Researcher: This site on thiol peroxidase mixes greasy side chains with charged ones, mostly on loops. How does a binder cover the former without stranding the latter away from water?

The target sequence: MSHRTVNFKGNPVPLEGPELKPGDTAPNFRLQQNAADGLGDATLDDFAGKTLLISVVPSLDTSVCAQQTRTFNQKAAQLPDNVAVLTVSMDLPFAQARFCGTEHIDRIKVLSDHRTADFGRAYGLLIAEGPLQRILARAVFVVGPDRKIKYVEYVPEITQEPNYDAALAAVA

The starting 83-residue minibinder: GEREEKLERFMKFMKEFVKKYGDDYDIDDAKLILLAALERIFDEEDLEYLEEKDPEFYEKFPDFNSEEWNKNFKEFLKEFLNS

Predicted structure:
Amino acid sequence: MSHRTVNFKGNPVPLEGPELKPGDTAPNFRLQQNAADGLGDATLDDFAGKTLLISVVPSLDTSVCAQQTRTFNQKAAQLPDNVAVLTVSMDLPFAQARFCGTEHIDRIKVLSDHRTADFGRAYGLLIAEGPLQRILARAVFVVGPDRKIKYVEYVPEITQEPNYDAALAAVA
Amino acid sequence: GEREEKLERFMKFMKEFVKKYGDDYDIDDAKLILLAALERIFDEEDLEYLEEKDPEFYEKFPDFNSEEWNKNFKEFLKEFLNS
């Protein structure tokens, strides 16, 4: 538990927060989004009754993060209506909105932890020190309608893509 | 005010970064480092202000997907990681 790390180009950087496991209750969150009527919040309760696929990326403006987001956006079209797909990053909501417009991201919700970093801490993803301090590590979670984690991948190297097939299989 | 000064400081940092350090840097690393710097320059109260009181600040933030930005990032990463 103490002093968890993730690699950035092979170099360990410290993480803040616990390592969540399948069977754990998913922590609550309050994330920022651009909504049709302006900036707003999204909470875990807003998705009550749904299975959540939560894709966490360091920043949408980087190539691997953009690819991860495009991939889950494409795959979301094939998922049942009781599944919500979320992307979470530290990008500000206006930067997220520009990315979504440019990349035609319209099937998933893109959410920001920038205001508080509470999601990053609760999900064990917040980079705690160094030049990347306050950025989120890469991960994928699947959370069932009962609020239990069904699947989690903490990607060990920030620059590598997650296992898309394993995450999507866990949604079933 | 103080928040406008923080934005001007961050935007100046971005512009100097792009102009000074050329094509020699990994653009993705530079984008992450600059985002991390933004997150540390602006505290929670500043970000709340930007979201609720002055949406024009969002128009002034860098477009990290711009062609100009993508050209010039690597040297900043080197200096920042080594400082």
């Amino acid at each position: 538990m103490s002093h968890r790390t993730v690699n950035f180009k092979g170099n360990p950087v410290p993480l803040e927060g616990p390592e969540l496991k399948p069977g754990d209750t998913a922590p609550n969150f309050r994330l920022q989004q651009n909504a049709a009527d302006g900036l707003g919040d999204a909470t875990l309760d807003d998705f009550a009754g749904k299975t959540l696929l939560i894709s966490v990326v360091p920043s949408l403006d980087t190539s691997v993060c953009a690819q991860q987001t495009r991939t889950f956006n494409q795959k979301a079209a094939q998922l049942p209506d009781n599944v919500a797909v979320l992307t979470v990053s530290m990008d500000l909501p206006f930067a997220q909105a520009r990315f979504c417009g440019t990349e035609h991201i319209d099937r998933i919700k893109v959410l920001s932890d920038h205001r508080t970093a509470d999601f990053g801490r609760a999900y064990g993803l917040l980079i705690a020190e160094g030049p990347l301090q306050r950025i989120l590590a890469r991960a994928v979670f699947v959370v069932g309608p009962d609020r239990k984690i069904k699947y989690v991948e903490y990607v060990p190297e920030i620059t590598q893509e997650p296992n898309y097939d394993a995450a999507l299989a866990a949604v079933a | 005010g103080e928040r406008e000064e923080k934005l001007e400081r961050f935007m100046k940092f971005m512009k100097e970064f792009v102009k000074k350090y050329g094509d020699d840097y990994d653009i993705d690393d530079a984008k992450l480092i600059l985002l991390a710097a933004l997150e540390r320059i602006f505290d929670e109260e500043d970000l709340e202000y930007l979201e609720e009181k002055d949406p024009e600040f969002y128009e002034k933030f860098p477009d990290f997907n711009s062609e100009e930005w993508n050209k010039n990032f690597k040297e900043f990463l080197k200096e920042f990681l080594n400082s």

Modeller: Its second helix lies across those loops. All structures are computed, and each effect on binding is a model's judgement of the interface, not a measurement. Each trial modifies the baseline, the best design so far.

Researcher: How does affinity compare if the binder carries p.Ala36Pro, p.Glu51Asp and p.Tyr58Asp?

Modeller: Predicted affinity is far lower, with no reliable placement of the binder. In the baseline, Ala36 sits against target Leu132 and Ile135, Tyr58 meets target Phe94, and Glu51 grazes target Leu39. Proline may distort the second helix, and aspartate suits an aromatic partner poorly, but the effects cannot be separated.

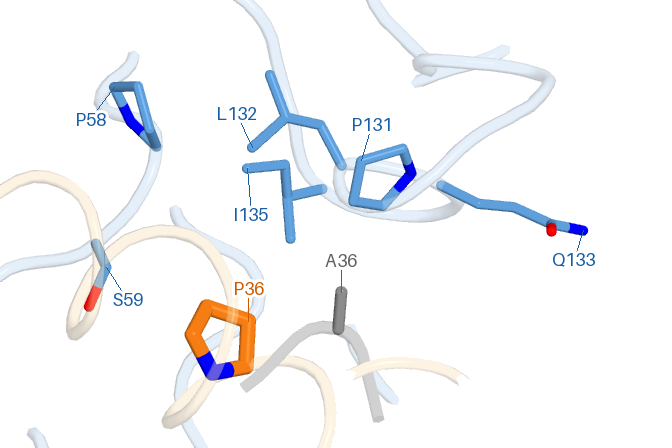
Binder p.Ala36Pro near target Leu132 and Ile135, with the old side chain gray, the new orange and target residues blue. The close-ups each come from a single predicted structure, whose polar contacts are dashed; the description keeps to bonds found in a majority of the models.

Researcher: Are p.Leu35Met and p.Ala36Met together beneficial, detrimental or neutral?

Modeller: Strongly detrimental in the prediction, again without a trustworthy pose. Binder Leu35 normally nestles against target Met90, Asp91 and Ile135. Methionine keeps both positions nonpolar, so the trouble may be size or shape.

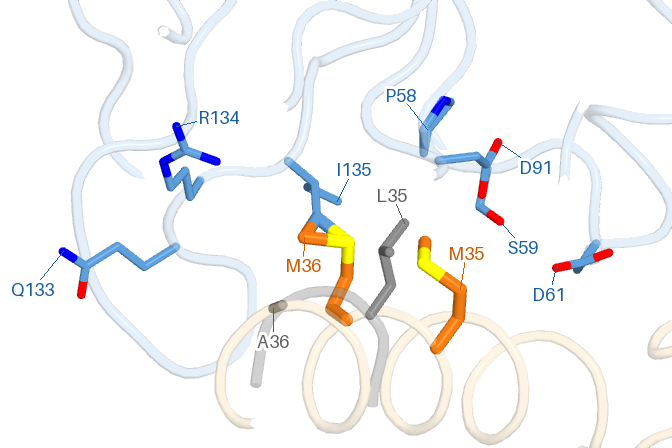
Binder p.Leu35Met and p.Ala36Met near target Pro58, Asp91 and Ile135.

Researcher: Would p.Glu39Leu strengthen binding?

Modeller: Yes, predicted binding strengthens, and this becomes the baseline. On the second helix, Glu39 touches target His114 and forms a salt bridge with target Arg134. Leucine gives those up but rests against target Met90 and Arg134, suggesting that nonpolar packing is worth more here than the charge pair.

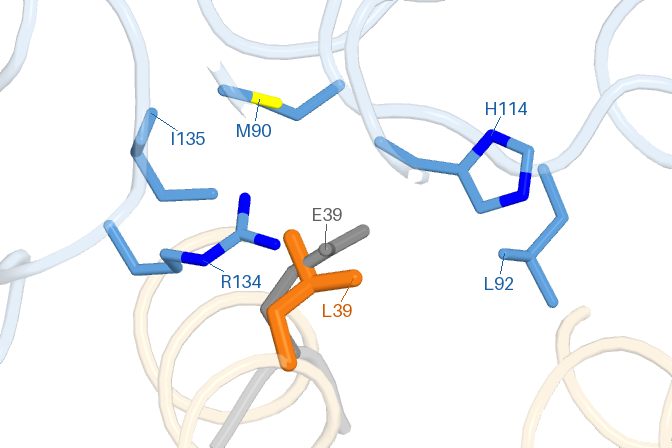
Binder p.Glu39Leu near target Met90, His114 and Arg134.

Researcher: What happens to affinity with p.Asp28Asn, p.Ile33Leu and p.Arg40Tyr?

Modeller: It is predicted to fall sharply. Binder Asn28 keeps the hydrogen bonds to target Ser63, and Leu33 touches target Leu132 as well as Pro131. Tyr40, however, loses arginine's hydrogen bonds to the target backbone at Pro131 and Gln133. That is the likeliest cause, though it is not isolated.

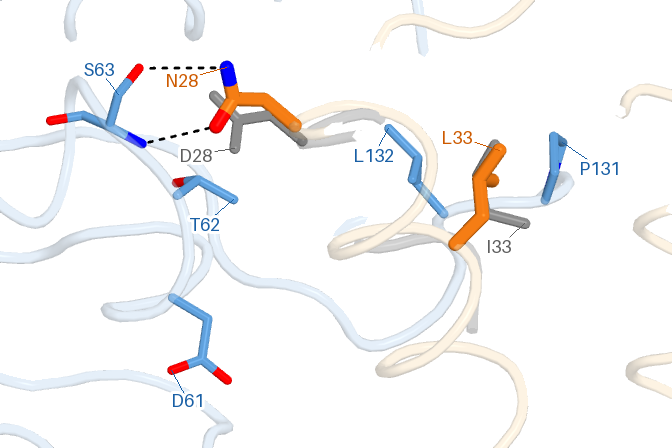
Binder p.Asp28Asn and p.Ile33Leu near target Ser63, Pro131 and Leu132.

Researcher: How would you label p.Leu47Glu, on the third helix?

Modeller: Detrimental, as modelled. Leucine leans on target His114, whereas glutamate finds no lasting partner. The binder shifts, bringing its first helix against target Leu92 and Phe94, so the leucine may help set its orientation.

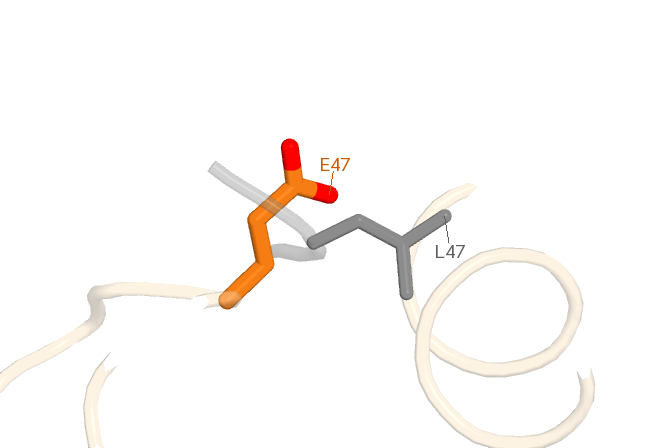
Binder p.Leu47Glu, with the old binder overlaid on the new pose and no target residue near enough to draw.

Researcher: Does binding get stronger with p.Asp29Lys, p.Arg40Leu and p.Leu47Ala?

Modeller: No, it is expected to weaken greatly, and no dependable pose emerges. Lysine puts a like charge where binder Asp29 pairs with target Lys9, leucine lacks arginine's side-chain hydrogen-bond donors, and alanine offers target His114 less surface. Any could contribute.

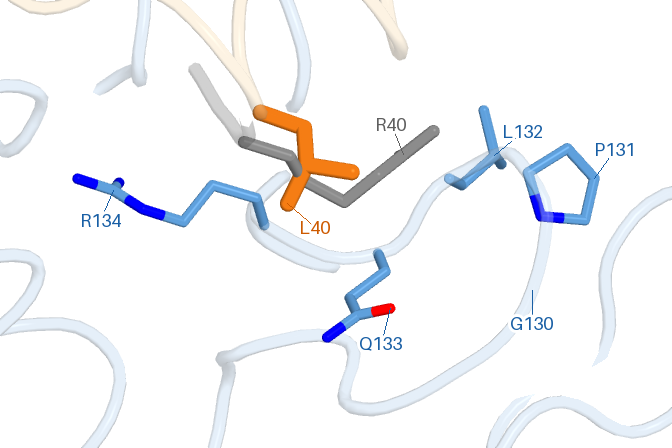
Binder p.Arg40Leu, overlaid on the earlier pose, near target Pro131, Gln133 and Arg134.

Researcher: How does a version with p.Lys31Asn and p.Glu59Ala compare?

Modeller: Its computed affinity is lower. Binder Asn31 keeps lysine's hydrogen bond to the backbone of target Asp61 but loses the packing against Asp61 and Thr62. Binder Ala59 forfeits a salt bridge to target Arg98. Either shortened side chain might be responsible.

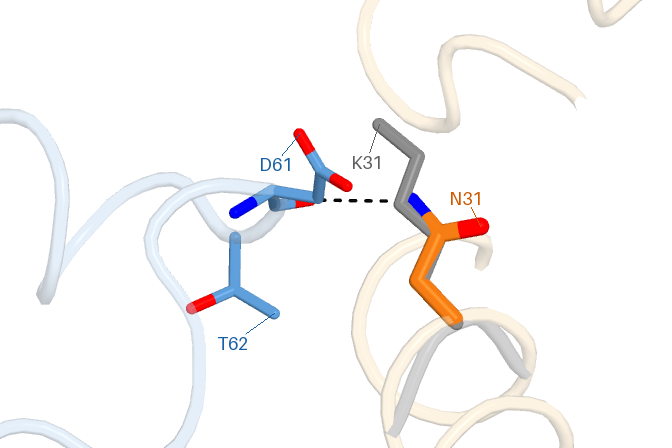
Binder p.Lys31Asn near target Asp61 and Thr62.

Researcher: Which label fits p.Met11Lys with p.Asn65Arg?

Modeller: Beneficial by prediction, so both enter the baseline. Position 11, on the binder's first helix, has no steady target contact either way. In a binder loop, Arg65 replaces an unengaged asparagine, reaching target Asp61 and Phe99 and forming a salt bridge with target Glu103. A cation plausibly suits that acidic patch, though the credit belongs to the pair.

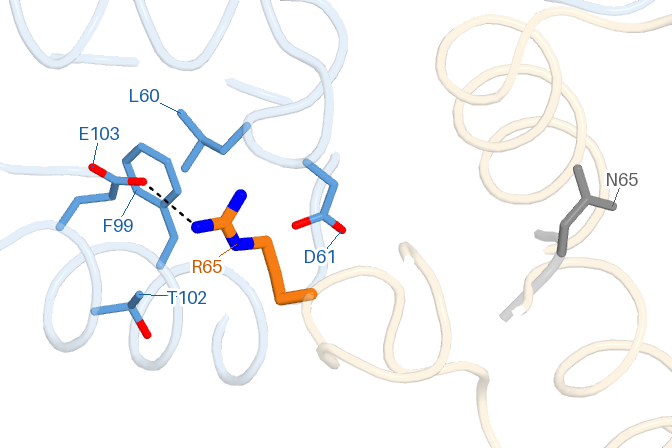
Binder p.Asn65Arg near target Asp61, Phe99 and Glu103, with the old binder overlaid on the new pose.

Researcher: Would p.Tyr58Phe with p.Arg65Asn tighten binding?

Modeller: Yes, modelled binding tightens, and both carry forward. Phe58, on the binder's fourth helix, covers target Leu92 and Phe94 as tyrosine does, while Asn65 only brushes target Asp61. Removing a hydroxyl beside nonpolar residues might outweigh the lost salt bridge, but the contacts alone do not explain the gain.

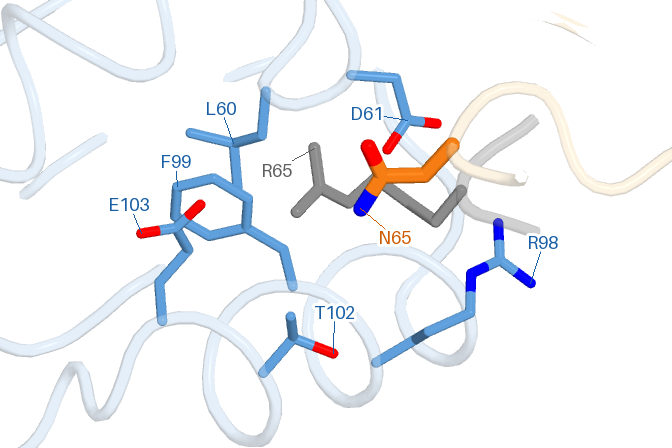
Binder p.Arg65Asn near target Asp61, Phe99 and Glu103.

Researcher: Where does affinity go with p.Glu44Ala and p.Asn65Arg?

Modeller: Far lower, in the prediction. Glu44, on the binder's third helix, lies against target Arg115 and Thr116; alanine keeps only Arg115. Binder Leu47 moves from target His114 and Arg115 to Leu92, and this time Arg65 finds no stable partner.

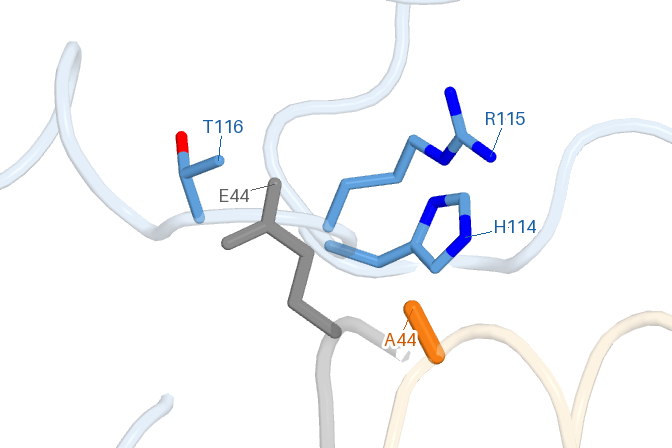
Binder p.Glu44Ala near target His114, Arg115 and Thr116.

Researcher: How do you class p.Asp29Glu with p.Glu51Arg?

Modeller: Detrimental, as computed. Binder Glu29 preserves the contacts with target Phe8 and Lys9. In this baseline, binder Glu51 touches the target's Leu39, hydrogen-bonds to its His114 and pairs with its Arg115. Arginine trades these for target Phe94, perhaps repelled by Arg115.

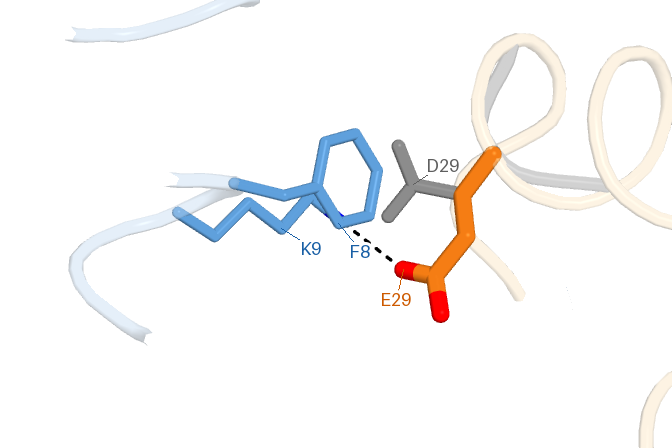
Binder p.Asp29Glu near target Phe8 and Lys9.

Researcher: Is binding stronger with p.Glu44Ala alone?

Modeller: No, it is predicted to weaken, though less than when p.Asn65Arg accompanies it. The contact with target Thr116 disappears again, and binder Leu47 and Glu48 leave target Arg115. Glutamate may keep the third helix seated.

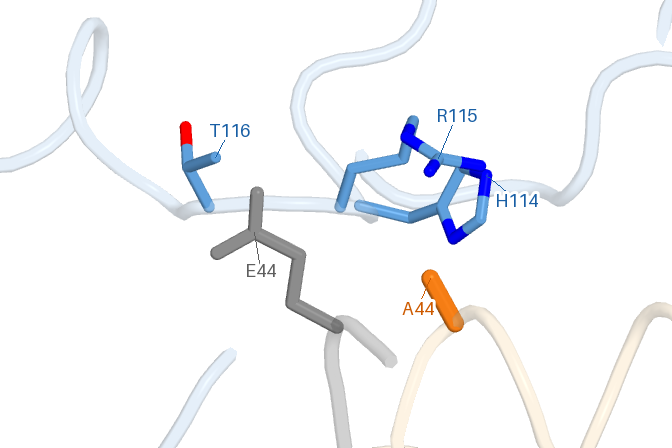
Binder p.Glu44Ala beside target His114, Arg115 and Thr116.

Researcher: And affinity with p.Glu44Asp and p.Asn65Lys?

Modeller: Expected to be much lower. Binder Asp44 retains the charge yet loses target Thr116, as alanine does, suggesting that reach matters. Lys65 holds no target contact where asparagine skims target Asp61. Their shares of the loss are unknown.

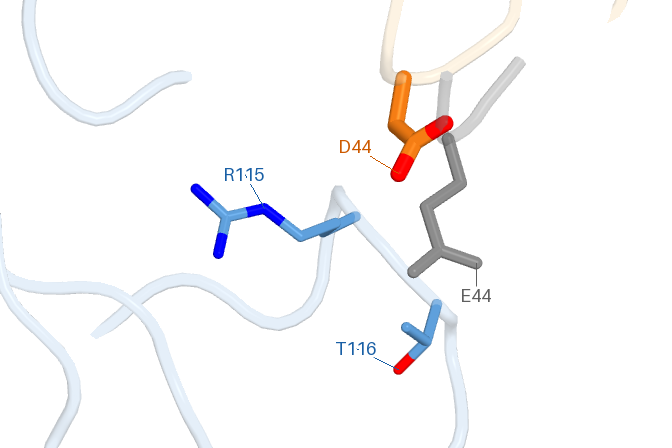
Binder p.Glu44Asp near target Arg115 and Thr116.

Researcher: What label does p.Glu51Arg get by itself?

Modeller: Detrimental to predicted binding. Arginine again leaves target Leu39, His114 and Arg115 for Phe94, and binder Glu44 and Leu47 lose contacts too. This charge reversal could therefore account for the earlier loss alongside p.Asp29Glu.

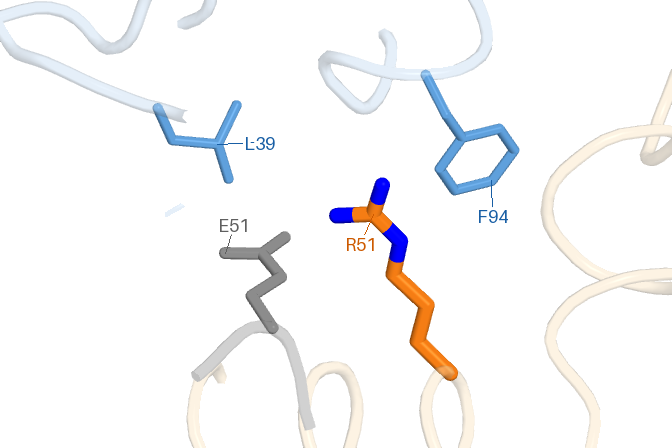
Binder p.Glu51Arg near target Leu39 and Phe94, with the old binder overlaid on the new pose.

Researcher: Would p.Asn70Gln, on the fifth helix, strengthen binding?

Modeller: No, computed binding weakens greatly. Neither residue steadily touches the target, yet binder Phe61 loses target Leu92 and Phe94, and binder Leu47 loses target Arg115. An effect through the binder's fold is possible, but direct contacts offer no explanation.

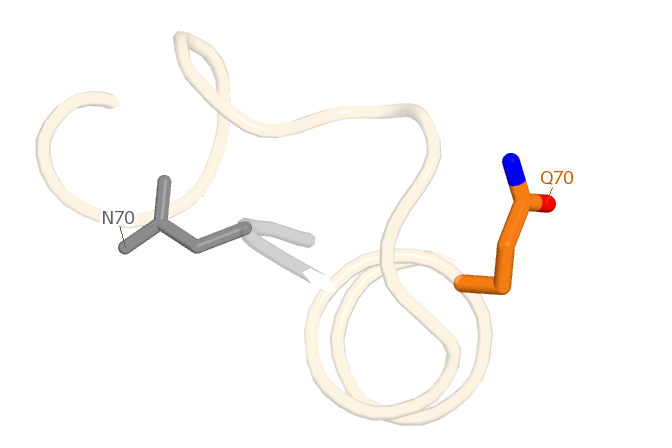
Binder p.Asn70Gln, with the old binder overlaid on the new pose and no target residue within drawing range.

Researcher: How does affinity compare with p.Asp63Asn, p.Asn65Arg and p.Trp69Phe?

Modeller: Predicted affinity is higher, and all are kept. Binder Asn63 swaps a salt bridge with target Arg98 for a hydrogen bond. Arg65 now forms salt bridges with target Asp61 and Glu103, hydrogen-bonds to target Thr102 and rests on target Phe99. Binder position 69 has no steady target contact before or after. The accompanying substitutions may help arginine settle, but none is isolated.

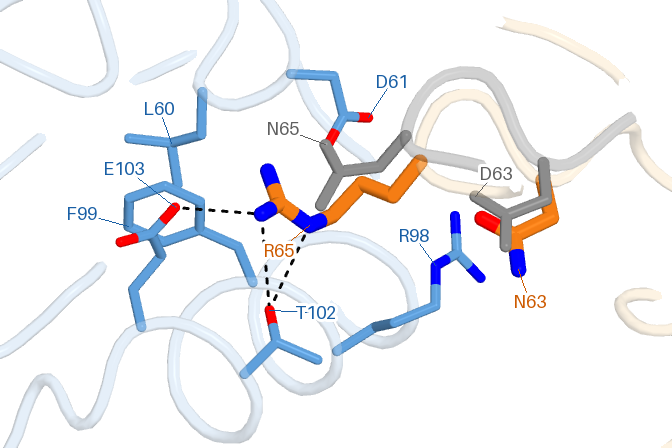
Binder p.Asp63Asn and p.Asn65Arg near target Asp61, Arg98, Thr102 and Glu103.

Researcher: Which design is best overall?

Modeller: That one, predicted to be far better than the start, with a confidently modelled interface. It carries p.Met11Lys, p.Glu39Leu, p.Tyr58Phe, p.Asp63Asn, p.Asn65Arg and p.Trp69Phe.

Its sequence: GEREEKLERFKKFMKEFVKKYGDDYDIDDAKLILLAALLRIFDEEDLEYLEEKDPEFFEKFPNFRSEEFNKNFKEFLKEFLNS

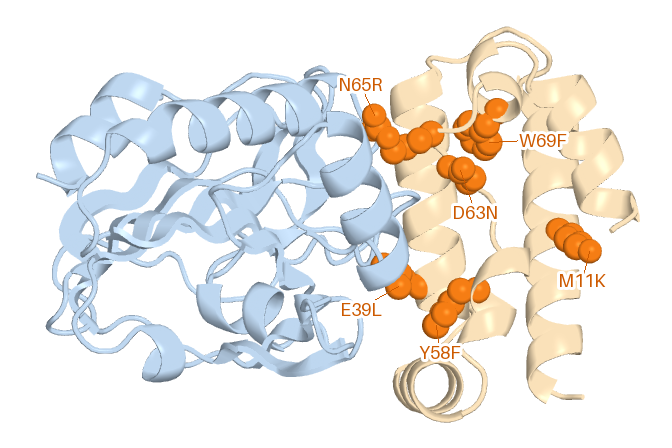
The final complex, with the target pale blue, the binder pale orange and side chains differing from the start as orange spheres.

Researcher: What does this target want from a binder?

Modeller: The predictions favor a nonpolar face on the second helix, with binder Leu32, Leu35, a small Ala36 and Leu39 covering target Pro58, Met90, Leu132 and Ile135. Aromatic binder residues 58 and 61 cover target Leu92 and Phe94.

Around that, they favor polar partners: binder Asp28 for target Ser63, an acid at 29 for target Lys9, and Lys31 and Arg40 for the target backbone. Binder Glu44 and Glu51 flank a nonpolar Leu47 along the target's His114 to Thr116 loop. Binder Arg65 accompanies gains only when it reaches target Asp61 and Glu103.

They disfavor shortening binder Glu44, putting an acid at 47, reversing the charge at 51 and lengthening Asn70. Proline or bulk at 36 and replacing Arg40 also look risky, though that evidence comes only from combined substitutions.